The surface this minibinder covered had two parts: the face of a helix, and an exposed strand running beside it. Both belonged to the hydrogenase maturation factor HypA from Porcincola intestinalis.

Here is that target: MHEMSTIVRMVNLACEAARREGGGRLRSLSIRVGAMTGILPYYLEKYFPEASKGTPAEGAVLKITEVPVTVSCMDCGTVYEPEKTPGRRCPRCGSIRGRVQTGRELMLDQIELEEVPQETGKDL

And here is the 63-residue binder we started from: RRKRISFSPLAVIKLEEEGWYLDILLVRVEDDEGNVRYYLAAQLFYEDEDGNIYFFYFYPLDQ

Backbone model:
């Protein structure tokens, strides 16, 4: 999966939610992207204009929140960011065994919808 | 007139096909007068072998 297919799916999701509210234009889409996904915000932003063209999301502001990798230490339970610790170890006990808690997210978090129930047309 | 629509996961249902799940969402709709309403929806998603999660299809659950 890569950035173009990802952003297309997010736009489709947002437009379906807007349609259920009677239509209108999207002002913004907010998505969360985990650091472990390999999905780069730069390319999501680059592809968004083409992916949204002709949809209610055209012209909307794309807001991307990057979610860092955090893990829970399997030996002591401490939650930490491995990238910020020496040796990628638990800062409390030195364990290398961590269970991922965040960083895998790839989701539509929120949308802002304007001019419910007026649609500007499919191809605008 | 504006609305803010937020999506909050409530439960996850594992489907028969490996890596496929239904995410049961609480959808919050707030209008510009401060009125808030909620509805439930299901969102199909896939988790690949690397643990990446991809959200598909959105099904409002009629109440």
């Amino acid at each position: 999966m890569h950035e173009m297919s990802t952003i297309v799916r997010m736009v489709n999701l947002a437009c379906e939610a807007a349609r259920r509210e009677g239509g209108g234009r999207l002002r913004s889409l907010s998505i969360r992207v985990g650091a472990m996904t390999g999905i780069l915000p730069y390319y999501l932003e680059k592809y968004f204009p083409e992916a949204s063209k002709g949809t209610p999301a055209e012209g909307a502001v794309l807001k991307i929140t990057e979610v860092p990798v955090t893990v829970s230490c399997m030996d002591c339970g401490t939650v930490y960011e491995p990238e910020k610790t020496p040796g990628r170890r638990c800062p409390r006990c030195g364990s290398i065994r961590g269970r991922v808690q965040t960083g895998r997210e790839l989701m539509l978090d929120q949308i802002e919808l304007e001019e419910v129930p007026q649609e500007t047309g499919k191809d605008l | 007139r504006r609305k803010r629509i937020s999506f909050s996961p409530l439960a996850v249902i594992k489907l028969e096909e490996e890596g496929w799940y239904l995410d049961i969402l609480l959808v919050r709709v707030e209008d510009d007068e401060g009125n808030v309403r909620y509805y439930l929806a299901a969102q199909l998603f896939y988790e690949d072998e690397d643990g990446n999660i991809y959200f598909f299809y959105f099904y409002p659950l009629d109440q």

Every structure and binding outcome I'll describe came from a computer prediction, and none was measured.

At the start, the binder's first strand paired with the target's strand, with backbone hydrogen bonds from binder Lys3, Ile5 and Phe7 to target Leu113, Ile111 and Asp109. Binder Phe56 and Phe58, on the fourth strand, lay against the helix, and several salt bridges surrounded these contacts. Each variant was made from the best design so far, which I'll call the baseline.

The first variant changed binder Lys3 to Met and Phe58 to Trp. Its predicted affinity, compared with the baseline's, seemed about the same. Met3 kept the backbone bond to target Leu113 and exchanged a salt bridge with target Glu21 for packing against both residues. Trp58 added target Glu16 to its contacts on the helix. Gains and losses may have cancelled, and neither change was kept.

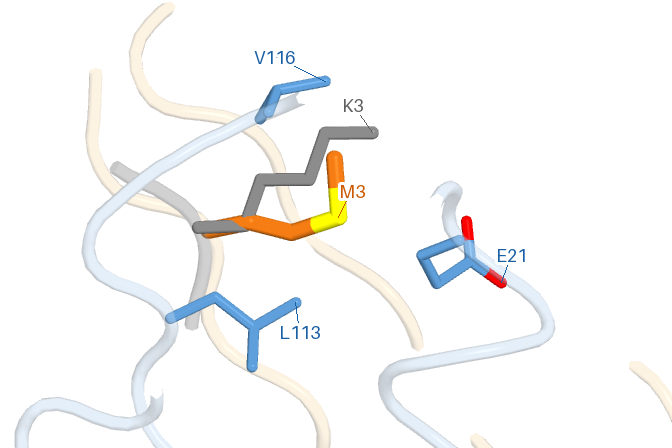
Binder Lys3 to Met beside target Glu21, Leu113 and Val116, with the old side chain in gray, the new one in orange and the target's residues in blue. Only one of the repeated predictions is pictured each time, with dashes for its possible hydrogen bonds; a bond that most other predictions lack is treated as absent in the text.

Once binder Ile53 was changed to Val, on the fourth strand, the modelled interaction strengthened. Isoleucine had only grazed target Arg104 and Leu106, and valine, one carbon smaller, grazed just Leu106. Elsewhere, binder Gln43 settled against target Leu13. Such faint contacts at position 53 hardly explained the gain, which may have been indirect. Val53 entered the baseline.

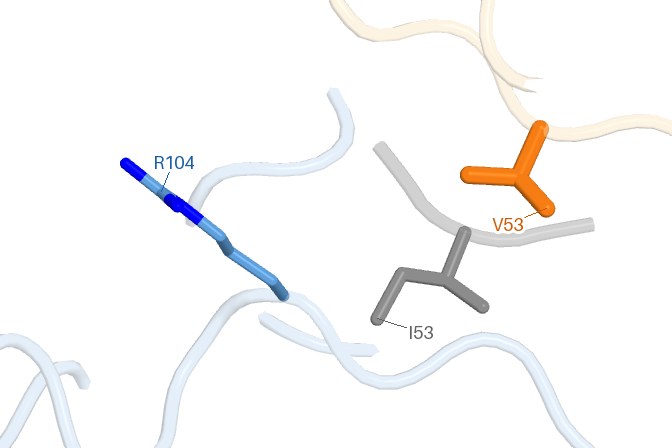
Binder Ile53 to Val, near target Arg104.

In our computational screen, binder Pro60 to Tyr was predicted to weaken binding. The loop proline had rested on target Arg20. Tyrosine did so too, and added a hydrogen bond to the backbone of target Glu16. Proline restricts a loop's shape, and that may have been worth more than the new bond. Pro60 stayed.

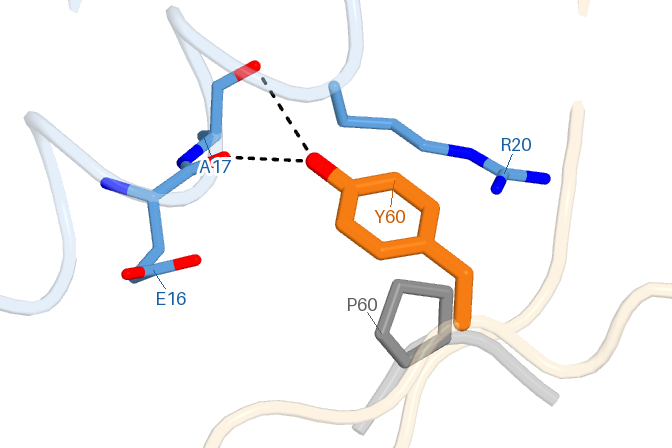
Binder Pro60 to Tyr, with target Glu16, Ala17 and Arg20.

With binder Ile5 changed to Met, the computed affinity came out lower than the baseline's. Methionine preserved the backbone bond and packing with target Ile111, and also reached target Ala17, Glu21 and Leu113. So touching more residues did not help here, perhaps because a long, flexible side chain is costly to hold still. The change was dropped.

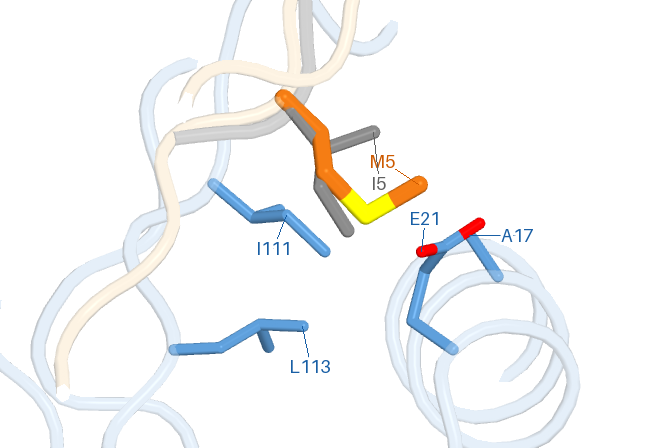
Binder Ile5 to Met, among target Ala17, Glu21, Ile111 and Leu113.

When binder Val53 to Ala and Phe58 to Tyr were introduced together, the predicted interaction persisted much as before. Ala53 brushed target Arg9 instead of Leu106, and Tyr58 covered target Leu13, Glu16 and Ala17 just as phenylalanine had. One position remained peripheral and the other aromatic, which probably explained the even result. The baseline stood.

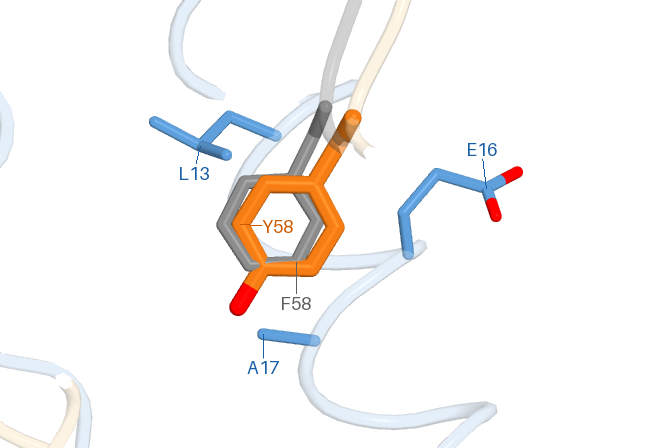
Binder Phe58 to Tyr, with target Leu13, Glu16 and Ala17.

Binder Tyr39 to Gln, on the third strand, was predicted to weaken binding greatly. The tyrosine had lain against target Arg20, and an aromatic ring offers arginine a broad, electron-rich face that glutamine lacks. Losing that face was a plausible cause, but the variant could not be placed reliably on the target, so there were no new contacts to inspect. Tyr39 remained.

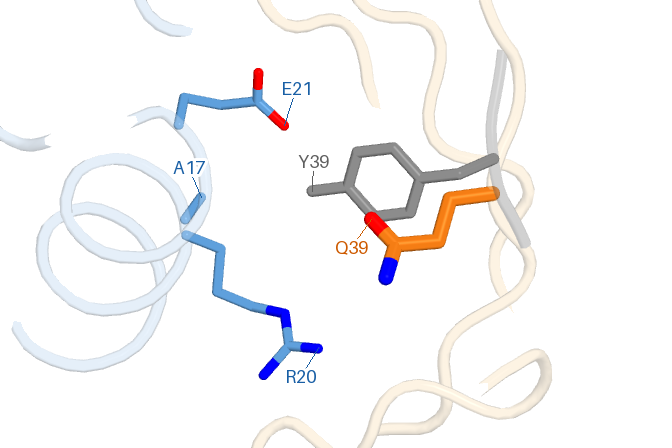
Binder Tyr39 to Gln, near target Ala17, Arg20 and Glu21.

The next variant combined binder Lys3 to Tyr with Phe7 to Ala, and its expected affinity was far below the baseline's. Lys3 had formed salt bridges with target Glu21 and Glu115, while Phe7 had nestled among target Ala17, Leu108 and Ile111, between helix and strand. No trustworthy arrangement of the complex emerged. With a charge and a large hydrophobic group removed together, this variant could not tell us which mattered, and both changes were discarded.

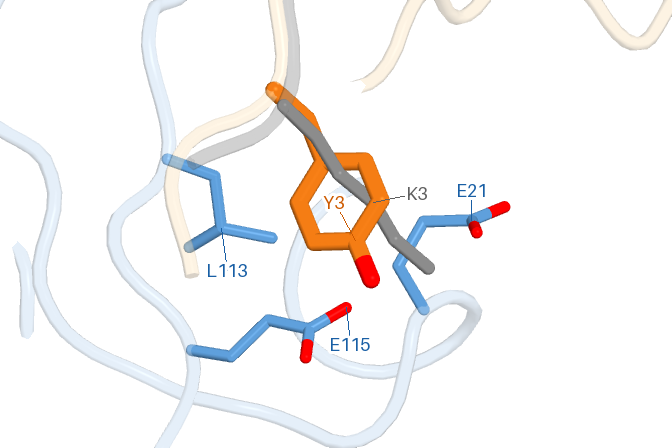
Binder Lys3 to Tyr, with the variant superimposed on the earlier design's pose, beside target Glu21, Leu113 and Glu115.

Once binder Ala41 became Met, the computed interaction grew stronger. Alanine, on the third strand, had made no lasting contact, whereas methionine reached target Glu16. The surrounding packing shifted too: binder Ile5, Phe45 and Phe55 picked up target Ala17, Arg9 and Val8, respectively, while binder Gln43 and Phe58 left target Leu13 and binder Pro60 left target Arg20. The longer side chain may have filled a gap and reseated the sheet on the helix. Met41 was carried forward.

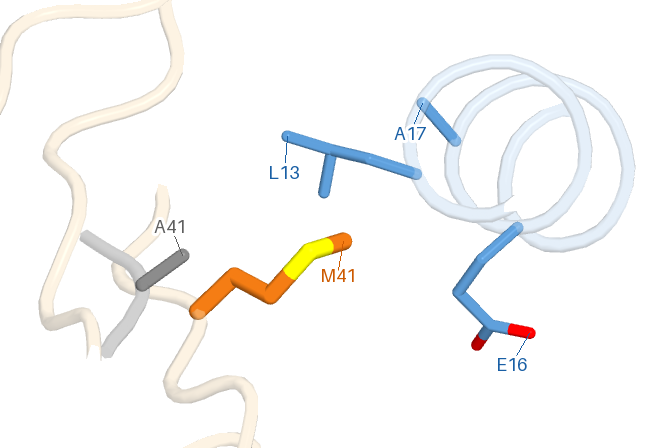
Binder Ala41 to Met, with target Leu13, Glu16 and Ala17.

In the screen, binder Ile13 to Leu was predicted to reduce binding. Neither residue touched the target consistently, so the contacts offered no explanation. Isoleucine generally suits a strand better than leucine does, and the effect may have arisen within the binder's own fold. Ile13 was retained.

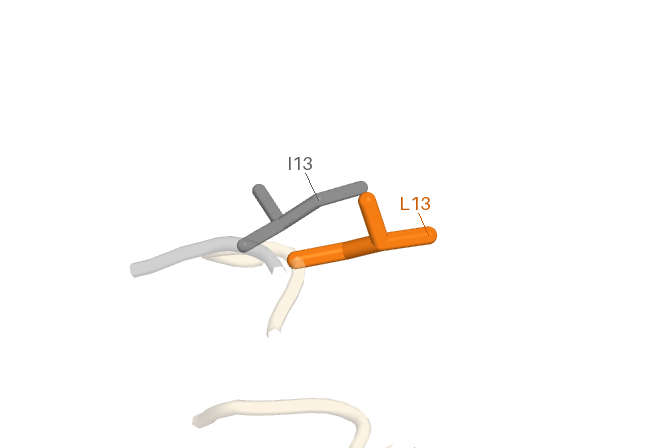
Binder Ile13 to Leu, with the old binder superimposed on the new pose and no target residue close enough to draw.

For binder Val12 to Ala together with Leu40 to Ile, the predicted affinity was higher than the baseline's. Neither position held a contact with the target, before or after. However, binder Tyr57 gained packing against target Asn12 and a hydrogen bond to the backbone of target Leu13, while binder Met41 lost its contact with target Glu16. An internal adjustment may have presented the fourth strand better, though neither change could be credited alone. Both joined the baseline.

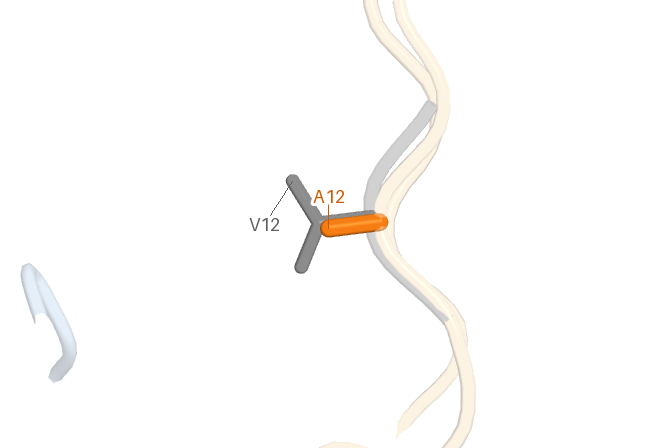
Binder Val12 to Ala, with no target residue near enough to be shown.

When binder Met41 was changed to Ser, the modelled interaction weakened sharply. In this baseline methionine lay against target Leu13, and the small, polar serine kept no steady hold on the target. Together with the earlier alanine, this suggested that position 41 needed nonpolar reach to meet the helix. Met41 stayed.

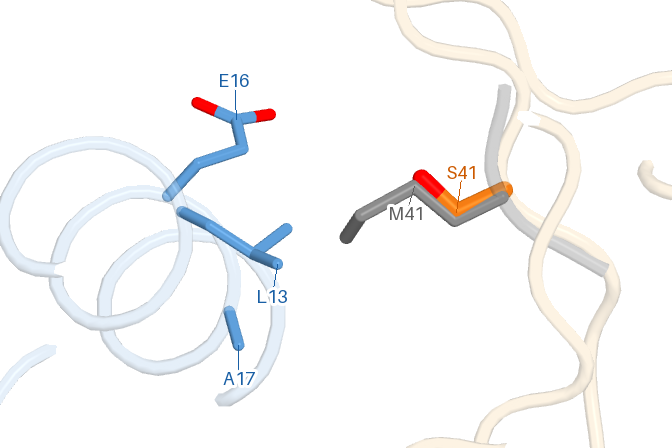
Binder Met41 to Ser, with target Leu13, Glu16 and Ala17.

Binder Arg4 to Lys was predicted to leave binding essentially unchanged. Arginine had made a hydrogen bond to target Gln110 and a salt bridge with target Glu112, and lysine retained only the packing against Gln110. Those polar links apparently added little, as often happens where water competes for them. The change was not adopted.

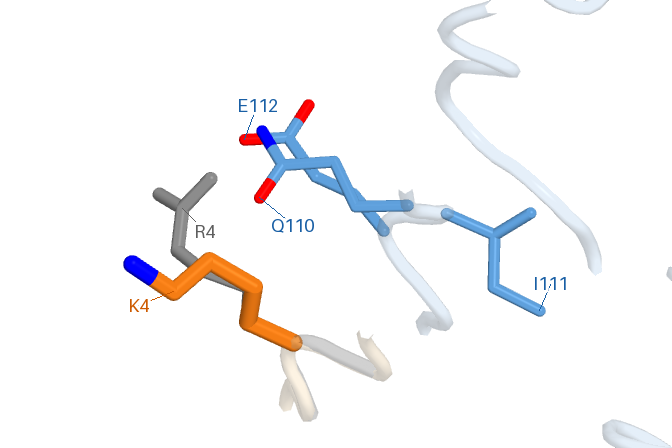
Binder Arg4 to Lys, alongside target Gln110, Ile111 and Glu112.

With binder Arg2 changed to Lys, the computed affinity seemed level with the baseline's. Arginine had leaned on target Arg27 despite their shared positive charge. Lysine gave up that packing but left a positive charge nearby, so any repulsion presumably remained. The baseline kept Arg2.

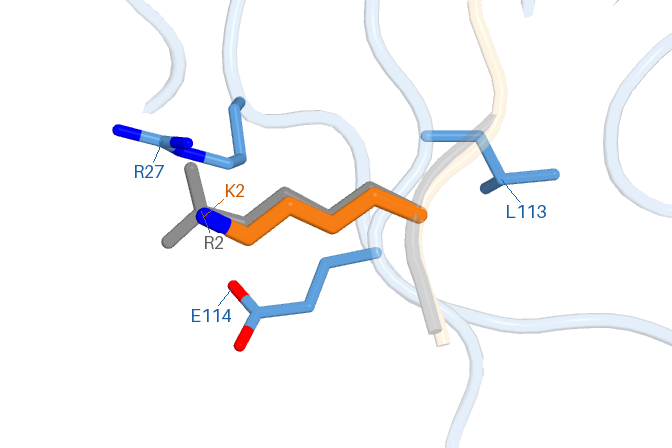
Binder Arg2 to Lys, near target Arg27, Leu113 and Glu114.

After binder Arg37 to Lys was introduced, the predicted interaction held roughly steady. Both side chains formed a salt bridge from the third strand to target Glu21, which suggested that either positive group could serve. Binder Arg1 also gained packing against target Glu115, to no evident benefit, and Arg37 remained.

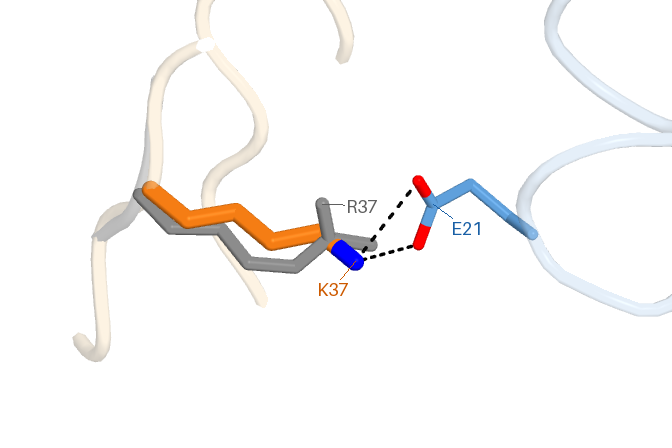
Binder Arg37 to Lys, with target Glu21.

Our screen predicted that binder Ile5 to Leu would leave binding about where it was. Leucine maintained the backbone bond and packing with target Ile111, and traded target Ala17 for Glu21 and Leu113. Methionine had reached similar neighbours in an earlier baseline and fared worse, so this site may have preferred a branched, less flexible hydrophobic side chain. Ile5 stayed in place.

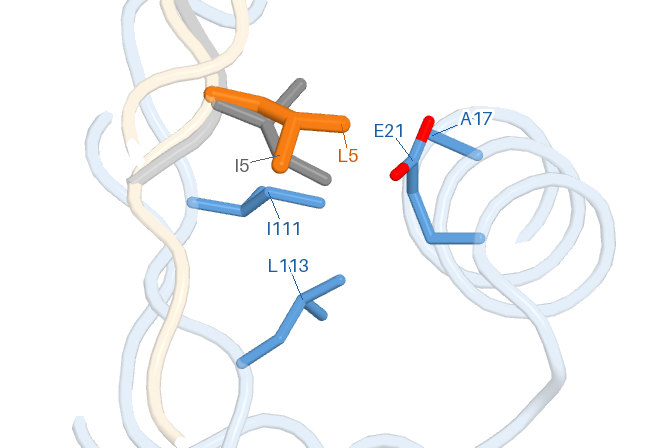
Binder Ile5 to Leu, among target Ala17, Glu21, Ile111 and Leu113.

For binder Phe7 to Gln, the expected affinity fell far below the baseline's. The ring had sat among target Leu13, Ala17, Leu108 and Ile111, a hydrophobic patch poorly suited to a polar amide. The variant had no dependable placement on the target and was set aside. Because this change came alone, it pointed to Phe7 as an anchor, and suggested that losing the ring could have accounted for the earlier result with Tyr3 and Ala7.

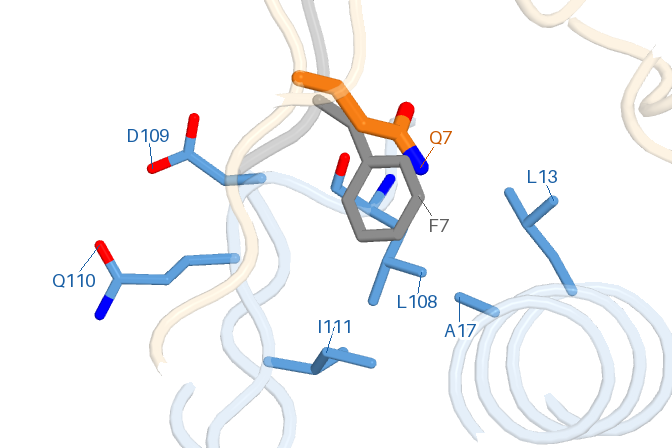
Binder Phe7 to Gln, with target Leu13, Ala17, Leu108 and Ile111 among the surrounding residues.

Once binder Ser6 was changed to Thr, the modelled interaction carried on largely unaltered. Both small hydroxyl side chains only skimmed target Asp109 and Gln110, so the added methyl group probably had little to engage. Ser6 was retained.

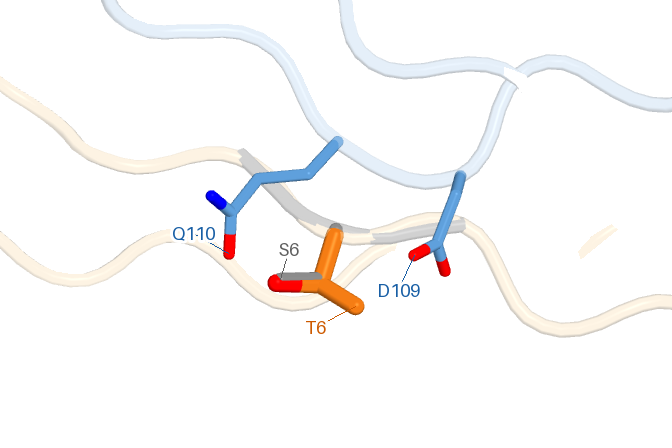
Binder Ser6 to Thr, beside target Asp109 and Gln110.

The best design overall therefore carried Val12 to Ala, Leu40 to Ile, Ala41 to Met and Ile53 to Val. It was predicted to bind far better than the starting design, and its interface was modelled with confidence.

Here is its sequence: RRKRISFSPLAAIKLEEEGWYLDILLVRVEDDEGNVRYYIMAQLFYEDEDGNVYFFYFYPLDQ

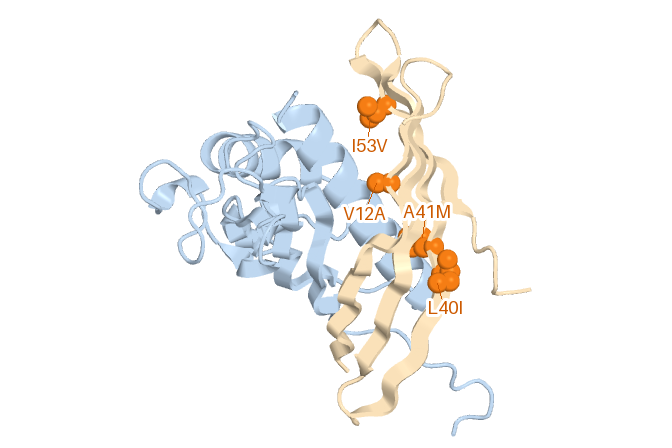
The whole final complex, with the target in pale blue, the binder in pale orange and the side chains that differ from the start as orange spheres.

So what did this target want from a binder? The predictions favored a strand paired with the target's own through the backbone of binder positions 3, 5 and 7, with a branched hydrophobic residue at 5 and phenylalanine at 7 filling the patch between helix and strand. Over the helix, they favored an aromatic ring at binder position 39 against target Arg20 and a long nonpolar side chain at 41 against target Leu13. The best model also set binder Tyr57 against target Asn12, Leu13 and Glu16, although that tyrosine was never varied.

The predictions accepted either arginine or lysine at binder positions 2, 4 and 37, and, in paired changes, other aromatics at 58. Away from the main contacts, they preferred valine to isoleucine at binder position 53, isoleucine to leucine at 13, and Ala12 with Ile40 as a pair. The things to avoid in the binder, by these predictions, were methionine at 5, tyrosine in place of the loop proline at 60 and, above all, small or polar replacements for Phe7, Tyr39 and Met41.